# Side-chain requirements of a minibinder against ClpS

A methionine on a helix of ClpS, the ATP-dependent Clp protease adapter protein from Rhizobiaceae, marked the site examined here. Together with nearby phenylalanine, leucine and alanine residues, its flexible side chain formed a nonpolar patch bordered by glutamates. All structures and outcomes described below were computed from models of the interface, and none was measured.

Target sequence: MAEDIILKPKTITKPKLERPKLYKVILVNDDYTPREFVIMVLKAVFRMSEETGYRVMLTAHRLGTSVVVVCARDIAETKSKEAMDLAKEAGFPLMFTTEPEE

Starting minibinder, 93 residues: SDDAGEGLAILVAVIRAYLDSGRSKRRLLRLILGESERMQDFALILLRLRAAAARRRLARKGPDSEEARKARRQIRYAEEIMRAVRRAQRRRR

Co-folded model of the target and the binder:
């Protein structure tokens, strides 16, 4: 009888490619920021079309919040700060938050 | 670089400064018209919003108050610039 010794090969662990953990940028509805300004910020900071910006703004109005983009943490935080600083200079309380996608 | 968010932030600050100071309308108009059509459209929105805010202040204040006079000046200023920008845009086709 032939000898059937099967050595389980050790799992060769390749270096794990690290993906940046993804974060959601979330628009929070408020009753004071004009709709046109919200859409302008979404277009200028988040590169939305007019139509997409309107949908995102309307979703936040109806549901309280709307997801704007999912991206790397550093980008999400930088763009959220940029948008809120812009709103602060214009005199509006427009708010974005960031949170992990999971 | 050419981030539209950075350009918008500068535009917000510039419009605020000119409306608050009442400085040369010609200079503000030149600055706005030197921007892309997209940035000019943003300027029109910002001017409209600031005129609306000034109208709310005017409605709250007595007609002879210093605050009311400032609000009326800001409204006229913003409307004059908006008309001039729209006229220039029509000429470009």
């Amino acid at each position: 009888m032939a000898e059937d010794i099967i050595l389980k090969p050790k799992t060769i662990t390749k270096p794990k490619l690290e993906r940046p953990k993804l974060y959601k940028v979330i628009l929070v509805n408020d009753d004071y920021t004009p709709r046109e300004f919200v859409i302008m910020v979404l277009k200028a900071v988040f590169r939305m079309s007019e139509e997409t910006g309107y949908r995102v703004m309307l979703t936040a109005h109806r549901l309280g919040t709307s997801v704007v983009v999912v991206c790397a943490r550093d980008i999400a935080e930088t763009k959220s700060k940029e948008a809120m600083d812009l709103a602060k200079e214009a005199g509006f309380p427009l708010m974005f938050t960031t949170e992990p996608e999971e | 670089s050419d981030d539209a968010g950075e350009g918008l932030a500068i535009l917000v600050a510039v419009i605020r400064a000119y409306l608050d100071s009442g400085r040369s309308k010609r200079r503000l108009l030149r600055l706005i018209l030197g921007e892309s059509e997209r940035m000019q459209d943003f300027a029109l929105i910002l001017l409209r919003l600031r005129a609306a805010a000034a109208r709310r202040r005017l409605a709250r204040k007595g007609p002879d108050s210093e605050e009311a006079r400032k609000a009326r000046r800001q409204i006229r200023y913003a409307e004059e610039i908006m008309r001039a920008v729209r006229r220039a845009q029509r000429r470009r086709r």

The starting binder met that methionine, Met40, with Leu8 from its first helix and with Phe42, Ile45 and Leu46 from its third. Helix 1 also lay against target Ala44, Leu86 and Ala90, while helix 3 extended over target Phe37 and Pro34. At the margins, binder Arg16 and Arg48 formed salt bridges with target Glu89 and Glu36, respectively. Each mutant was compared with its parent, the best design at that point.

## The nonpolar patch around Met40 and Leu86

Mutant 1 combined A9L with F42Y, and its predicted affinity was far higher than that of the starting design. On helix 1, Ala9 had only grazed target Leu86, whereas leucine packed against both Leu86 and Glu89. On helix 3, Tyr42 kept the contact with target Met40 but not that with Ala44. Binder Leu8 also lost Ala44, and binder Ile45 gained target Glu36. The longer side chain at position 9 plausibly filled unused space, although the replacements were not tested separately. Both were carried forward.

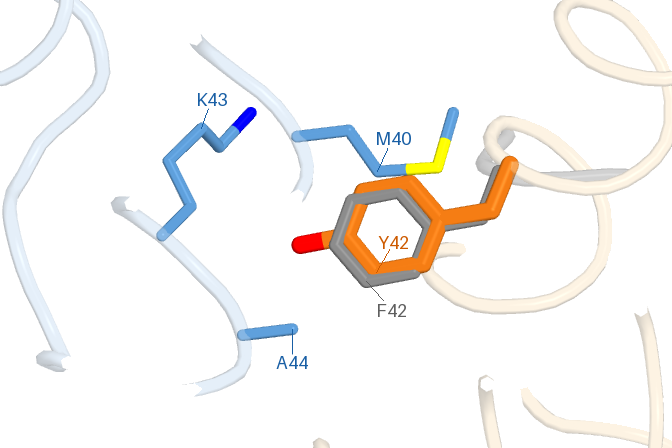
The F42Y replacement beside target Met40, Lys43 and Ala44, with the old side chain in gray, the new one in orange and target residues in blue. In every panel, a dashed line is a polar contact in that particular model; a bond that most other predictions lack is treated as absent in the text.

Mutant 2, with L8E and I45R, ranked worse than its parent and was set aside. Binder Leu8 had rested on target Met40 and Leu86, and binder Ile45 on target Glu36 and Met40. Neither charged successor held a stable contact, and the binder sat differently on the target, probably because burying charges against nonpolar side chains is costly.

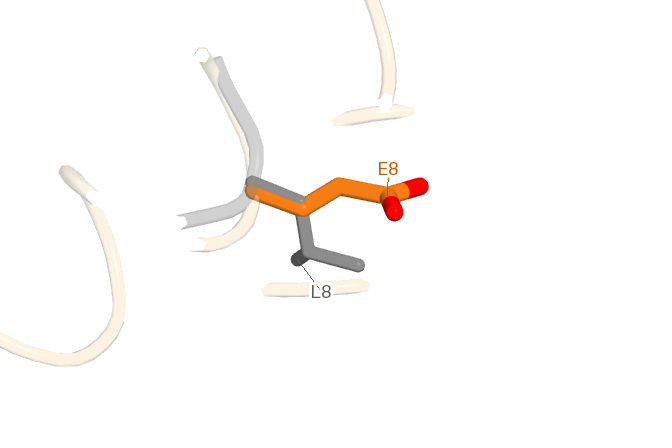
The L8E replacement on binder helix 1.

The L9S and L46H replacements of mutant 3 were computed to be strongly unfavorable and were not kept. In the parent, Leu9 covered target Leu86 and Glu89, while Leu46 covered target Phe37 and Met40. The mutant could not be placed reliably on the target. Exchanging leucines for polar residues presumably weakened the nonpolar face of both helices at once.

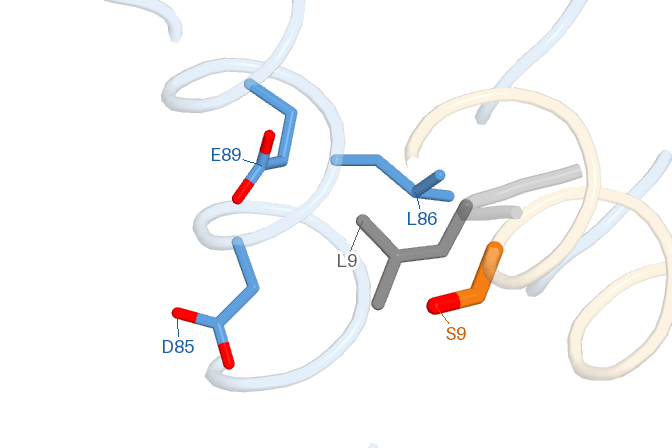
The L9S replacement beside target Asp85, Leu86 and Glu89.

## Along binder helix 3

Mutant 4 carried R48N and L49Y and scored far below the parent, which was retained. Binder Arg48 had paired with target Glu36, and binder Leu49 had lain against target Pro34 and Phe37. No dependable arrangement emerged for the new side chains, so this mutant alone could not distinguish the loss of a charge from the addition of a bulky ring.

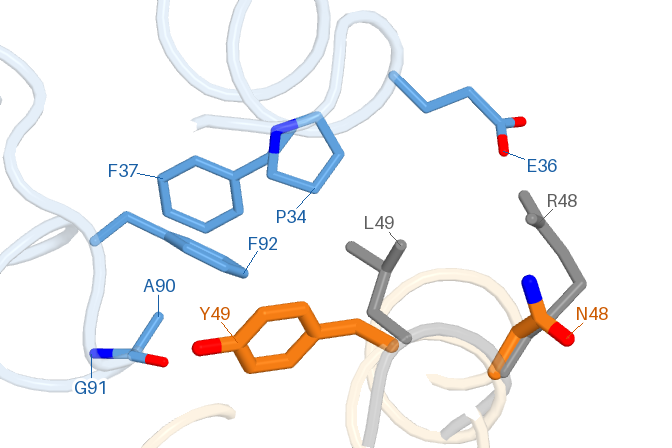
The R48N and L49Y replacements near target Pro34, Glu36, Phe37 and Phe92.

With G34R and Y42L, mutant 5 had a much lower predicted affinity and was discarded. Binder Gly34, on helix 2, had made no lasting contact, whereas Tyr42 had packed against target Met40. The mutant's position on the target was uncertain. Leucine may have been a poor substitute for the broad aromatic ring, though an effect of the arginine on the binder's fold could not be excluded.

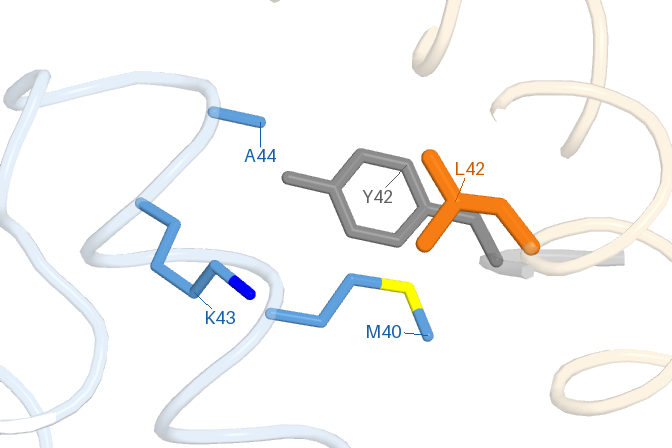
The Y42L replacement beside target Met40, Lys43 and Ala44.

Mutant 6 paired L9A with Y42L and ranked far worse, leaving the parent in place. It shortened the side chain that had reached target Leu86 and Glu89, removed the ring from target Met40, and yielded no reliable complex. Because alanine was the original residue at position 9, this mutant differed from the starting design only by leucine in place of Phe42. That comparison suggested that nonpolar character alone was not enough at position 42.

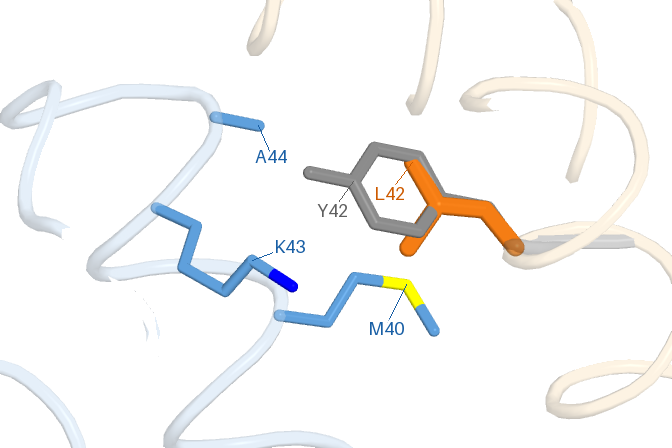
The Y42L replacement of mutant 6, with target Met40, Lys43 and Ala44.

Mutant 7, bearing R48N and L49I, scored about level with the parent and was not adopted. Asn48 exchanged the salt bridge to target Glu36 for a hydrogen bond. Ile49 kept target Pro34 and Phe37 and also reached Glu36 and Phe92. Mutants 4 and 7 differed only at position 49, so tyrosine in place of isoleucine accounted for the gap between them, perhaps because this corner of the site suited a compact aliphatic side chain.

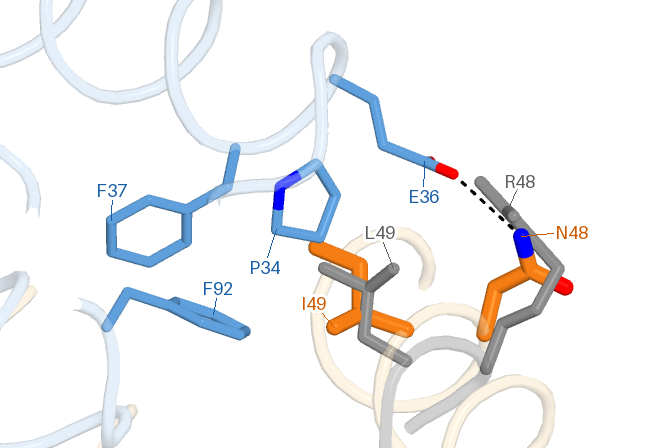
The R48N and L49I replacements near target Pro34, Glu36, Phe37 and Phe92.

## Binder helix 1 and the adjoining face of helix 3

Mutant 8 introduced G5D and V12R, a pair computed to be highly unfavorable and not retained. The backbone of binder Gly5 had been hydrogen-bonded to that of target Ala44, and binder Val12 had packed against target Glu89 and Ala90. The prediction gave no trustworthy placement for the mutant. Although arginine can pair with glutamate, these close approaches may have left little room for larger, charged side chains.

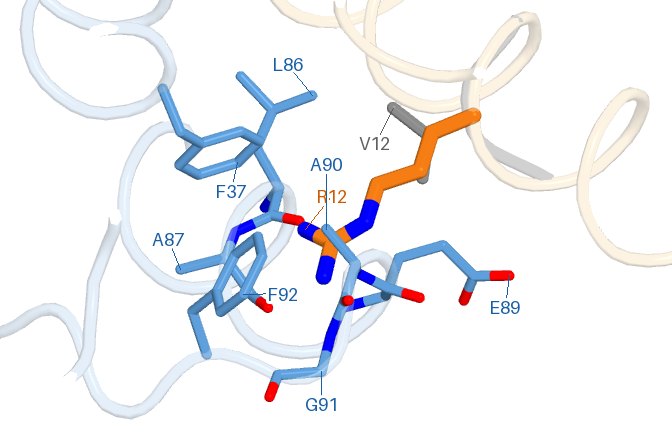
The V12R replacement among target residues including Phe37, Leu86, Glu89 and Ala90.

Mutant 9 introduced A4D and E35A and ranked better, becoming the new parent. Binder Asp4 lay against target Ala44 as the alanine had, and position 35, in a binder loop, had no stable contact before or after. The contacts at these positions did not explain the gain.

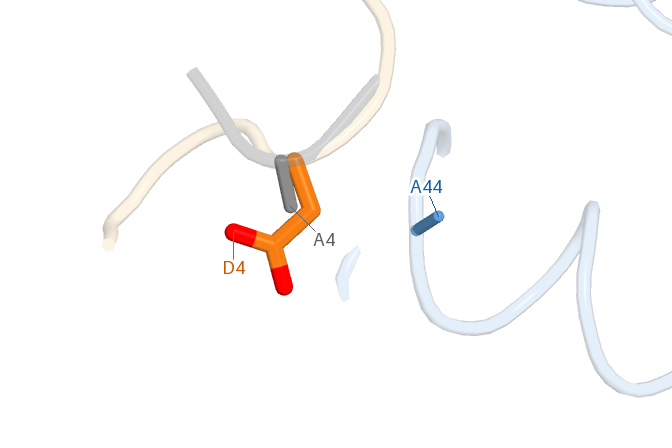
The A4D replacement beside target Ala44.

For mutant 10, with V12Y and Y42F, predicted affinity was far lower, and the parent stood. Tyr12 still touched target Glu89 and Ala90, and Phe42 touched target Met40 and Ala44, as Tyr42 did in this parent. Elsewhere, binder Ala13 lost its contact with target Glu89, and binder Leu46 lost target Phe37. The large ring at position 12 may have shifted the helices, but removing the hydroxyl at position 42 could also have contributed.

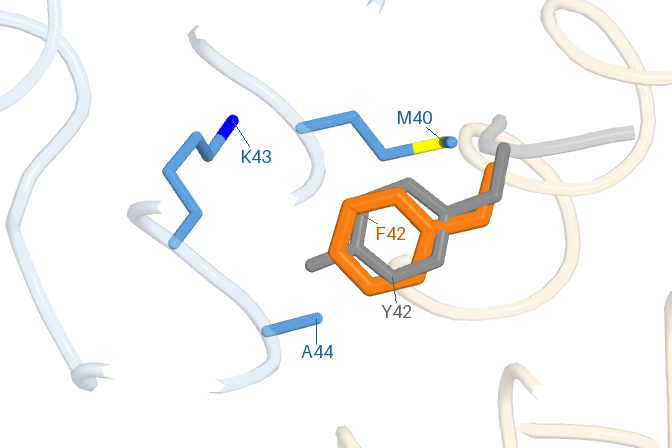
The Y42F replacement beside target Met40, Lys43 and Ala44.

The L9I and L49N replacements in mutant 11 scored far below the parent and were dropped. The leucines had met target Leu86 and Glu89 from helix 1 and target Pro34 and Phe37 from helix 3, and without them the binding mode was unresolved. Asparagine was probably too polar for the proline and phenylalanine rings, while isoleucine, which branches nearer the backbone, may not have reproduced the fit of Leu9.

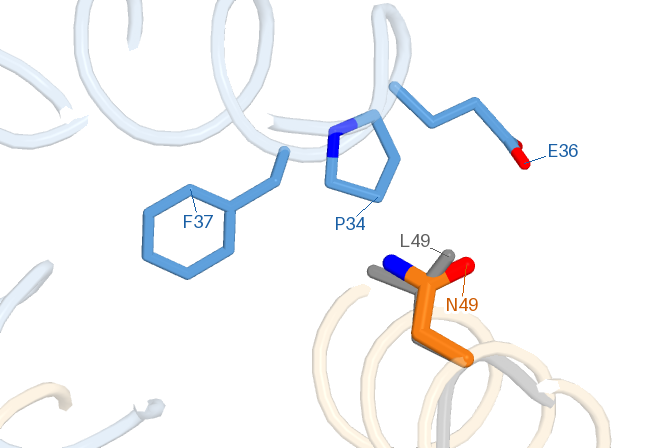
The L49N replacement near target Pro34, Glu36 and Phe37.

Mutant 12, containing G5D and I15V, ranked far worse and was rejected. In this parent, Gly5 lightly brushed target Ala44, Val45, Glu82 and Leu86, while binder Ile15 had no consistent target contact. As with the earlier mutant containing G5D, no credible complex was obtained. An aspartate could have been crowded here or repelled by target Glu82, although it was never tested alone.

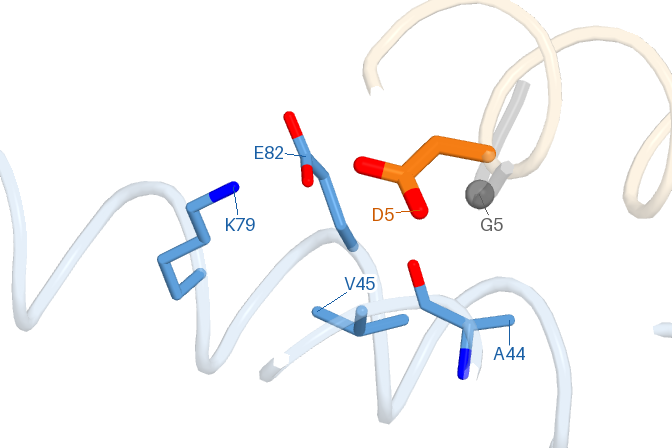
The G5D replacement near target Ala44, Val45, Lys79 and Glu82.

## The periphery and the central patch

Mutant 13 combined G7A on helix 1 with K70A on helix 4 and scored above the parent, which it replaced. Neither position engaged the target steadily before or after, and binder Tyr42 lost its contact with target Ala44, so the contacts offered no explanation. Alanine favors helices more than glycine does, and a steadier helix 1 was one possible cause.

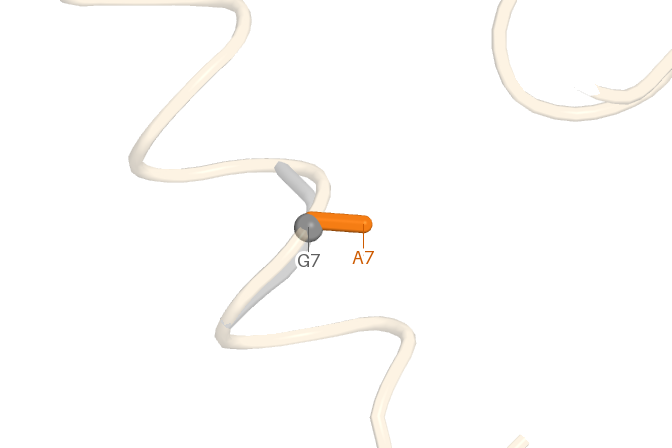
The G7A replacement on binder helix 1.

In mutant 14, D4A and L9R were computed to be unfavorable, and neither was kept. Binder position 4 stayed against target Ala44, but Arg9 only skimmed target Leu86, where leucine had packed against both Leu86 and Glu89. Binder Val12 gained target Leu86, and binder Arg38 formed a hydrogen bond to the backbone of target Lys43. These gains apparently did not offset the loss of Leu9, Asp4 or both, and Arg9 made no salt bridge with the nearby glutamate.

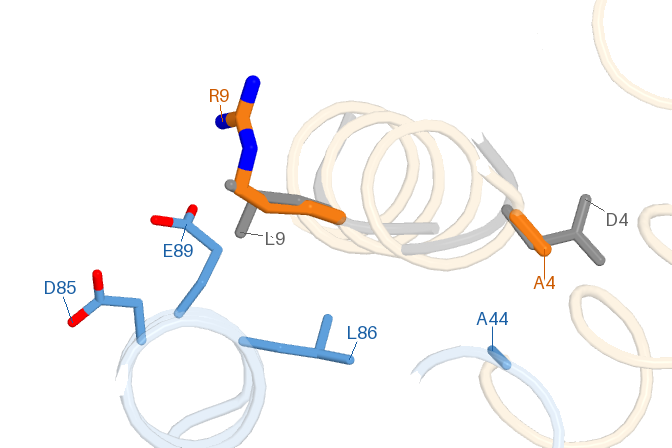
The D4A and L9R replacements with target Ala44, Asp85, Leu86 and Glu89.

Mutant 15 carried L8K and I45M and had a far lower predicted affinity, so the parent remained. Binder Leu8 and Ile45 had shared target Met40, while also touching target Leu86 and Glu36, respectively. Their successors could not be positioned with confidence. As in mutant 2, a charge at position 8 probably suited the patch poorly, though position 45 changed in both cases.

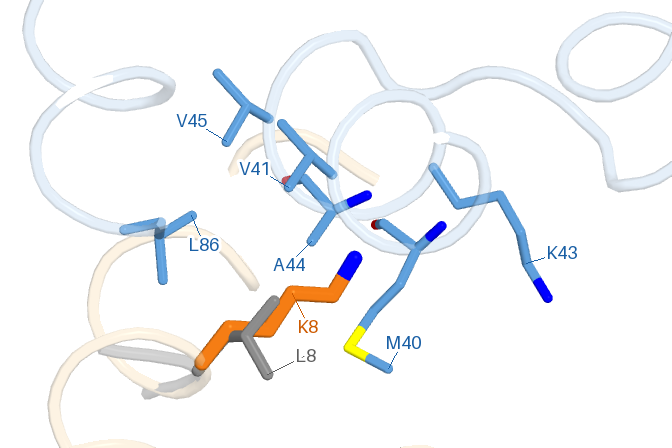
The L8K replacement among target residues including Met40, Ala44 and Leu86.

With S1T and A13T, mutant 16 ranked about the same as the parent and was not carried forward. At the binder's N terminus, Ser1 had grazed target Ala44 and Arg47, and threonine grazed only Arg47. Binder Thr13 lay against target Glu89 as alanine had. These peripheral positions appeared to tolerate a small increase in size.

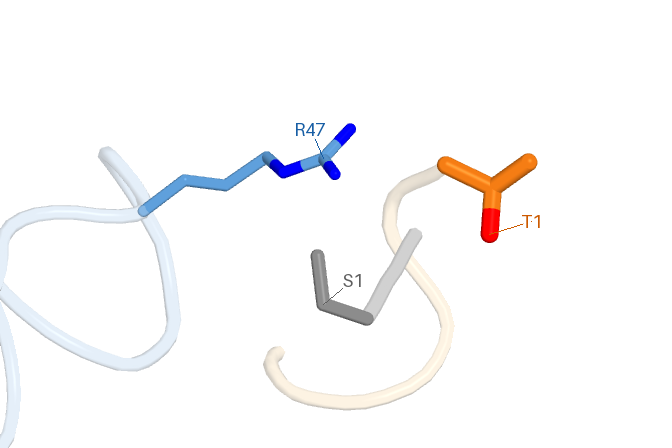
The S1T replacement beside target Arg47.

Mutant 17 joined L46E to R48N and scored far below the parent. Binder Leu46 had covered target Phe37 and Met40, and binder Arg48 had paired with target Glu36, but the mutant had no well-defined placement. Since R48N had been tolerated alongside L49I, the likelier cause was the glutamate, which would have brought a negative charge to a nonpolar surface near Glu36.

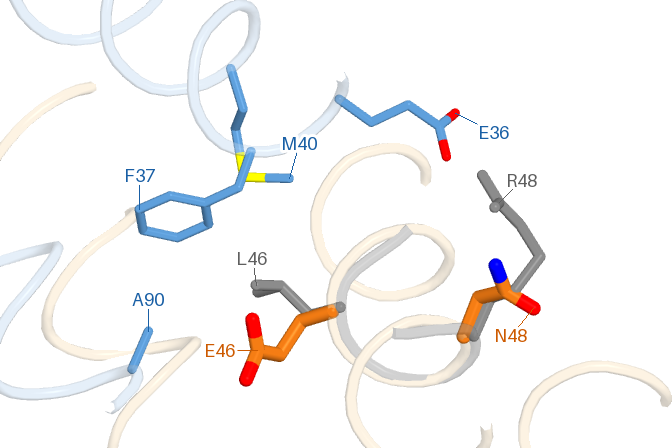
The L46E and R48N replacements near target Glu36, Phe37, Met40 and Ala90.

## The interface as a whole

The best design overall was mutant 13, which carried A4D, G7A, A9L, E35A, F42Y and K70A. It ranked far better than the starting design, and its interface was predicted with confidence.

Final sequence: SDDDGEALLILVAVIRAYLDSGRSKRRLLRLILGASERMQDYALILLRLRAAAARRRLARKGPDSEEARAARRQIRYAEEIMRAVRRAQRRRR

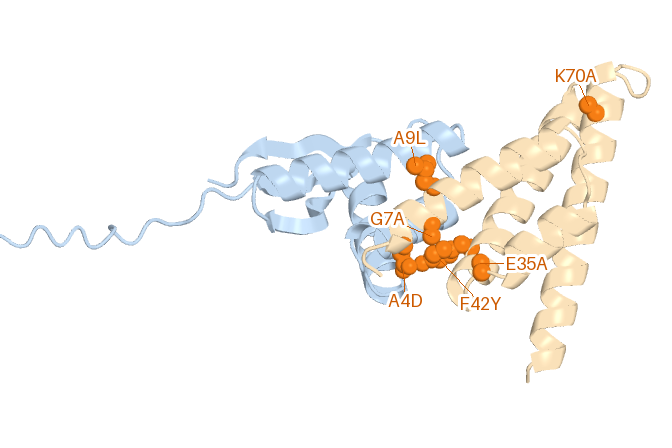
The final complex, with the target in pale blue, the binder in pale orange and the side chains that differ from the start as orange spheres.

The predictions favored a binder that covered target Met40, Phe37 and Leu86 with nonpolar side chains from two helices. Binder Leu8, Leu9, Ile45 and Leu46 carried this surface, together with an aromatic ring at position 42, which was tyrosine in the best designs. Leucine or isoleucine suited position 49, against target Pro34, while glycine at position 5 and valine at position 12 kept helix 1 compact where it approached the target.

At the rim, the favored design paired binder Arg16 with target Glu89, binder Arg48 with target Glu36, and binder Asp2 with target Arg47, although asparagine could serve at position 48 alongside Ile49. Aspartate at position 4 and alanines away from the interface accompanied further predicted gains, for reasons the contacts did not reveal.

Because replacements came in pairs, most individual liabilities remained inferences. With that reservation, the predictions argued against charged or polar side chains at binder positions 8, 9, 45, 46 and 49, leucine at position 42, aspartate at position 5, and bulky residues at positions 12 and 49.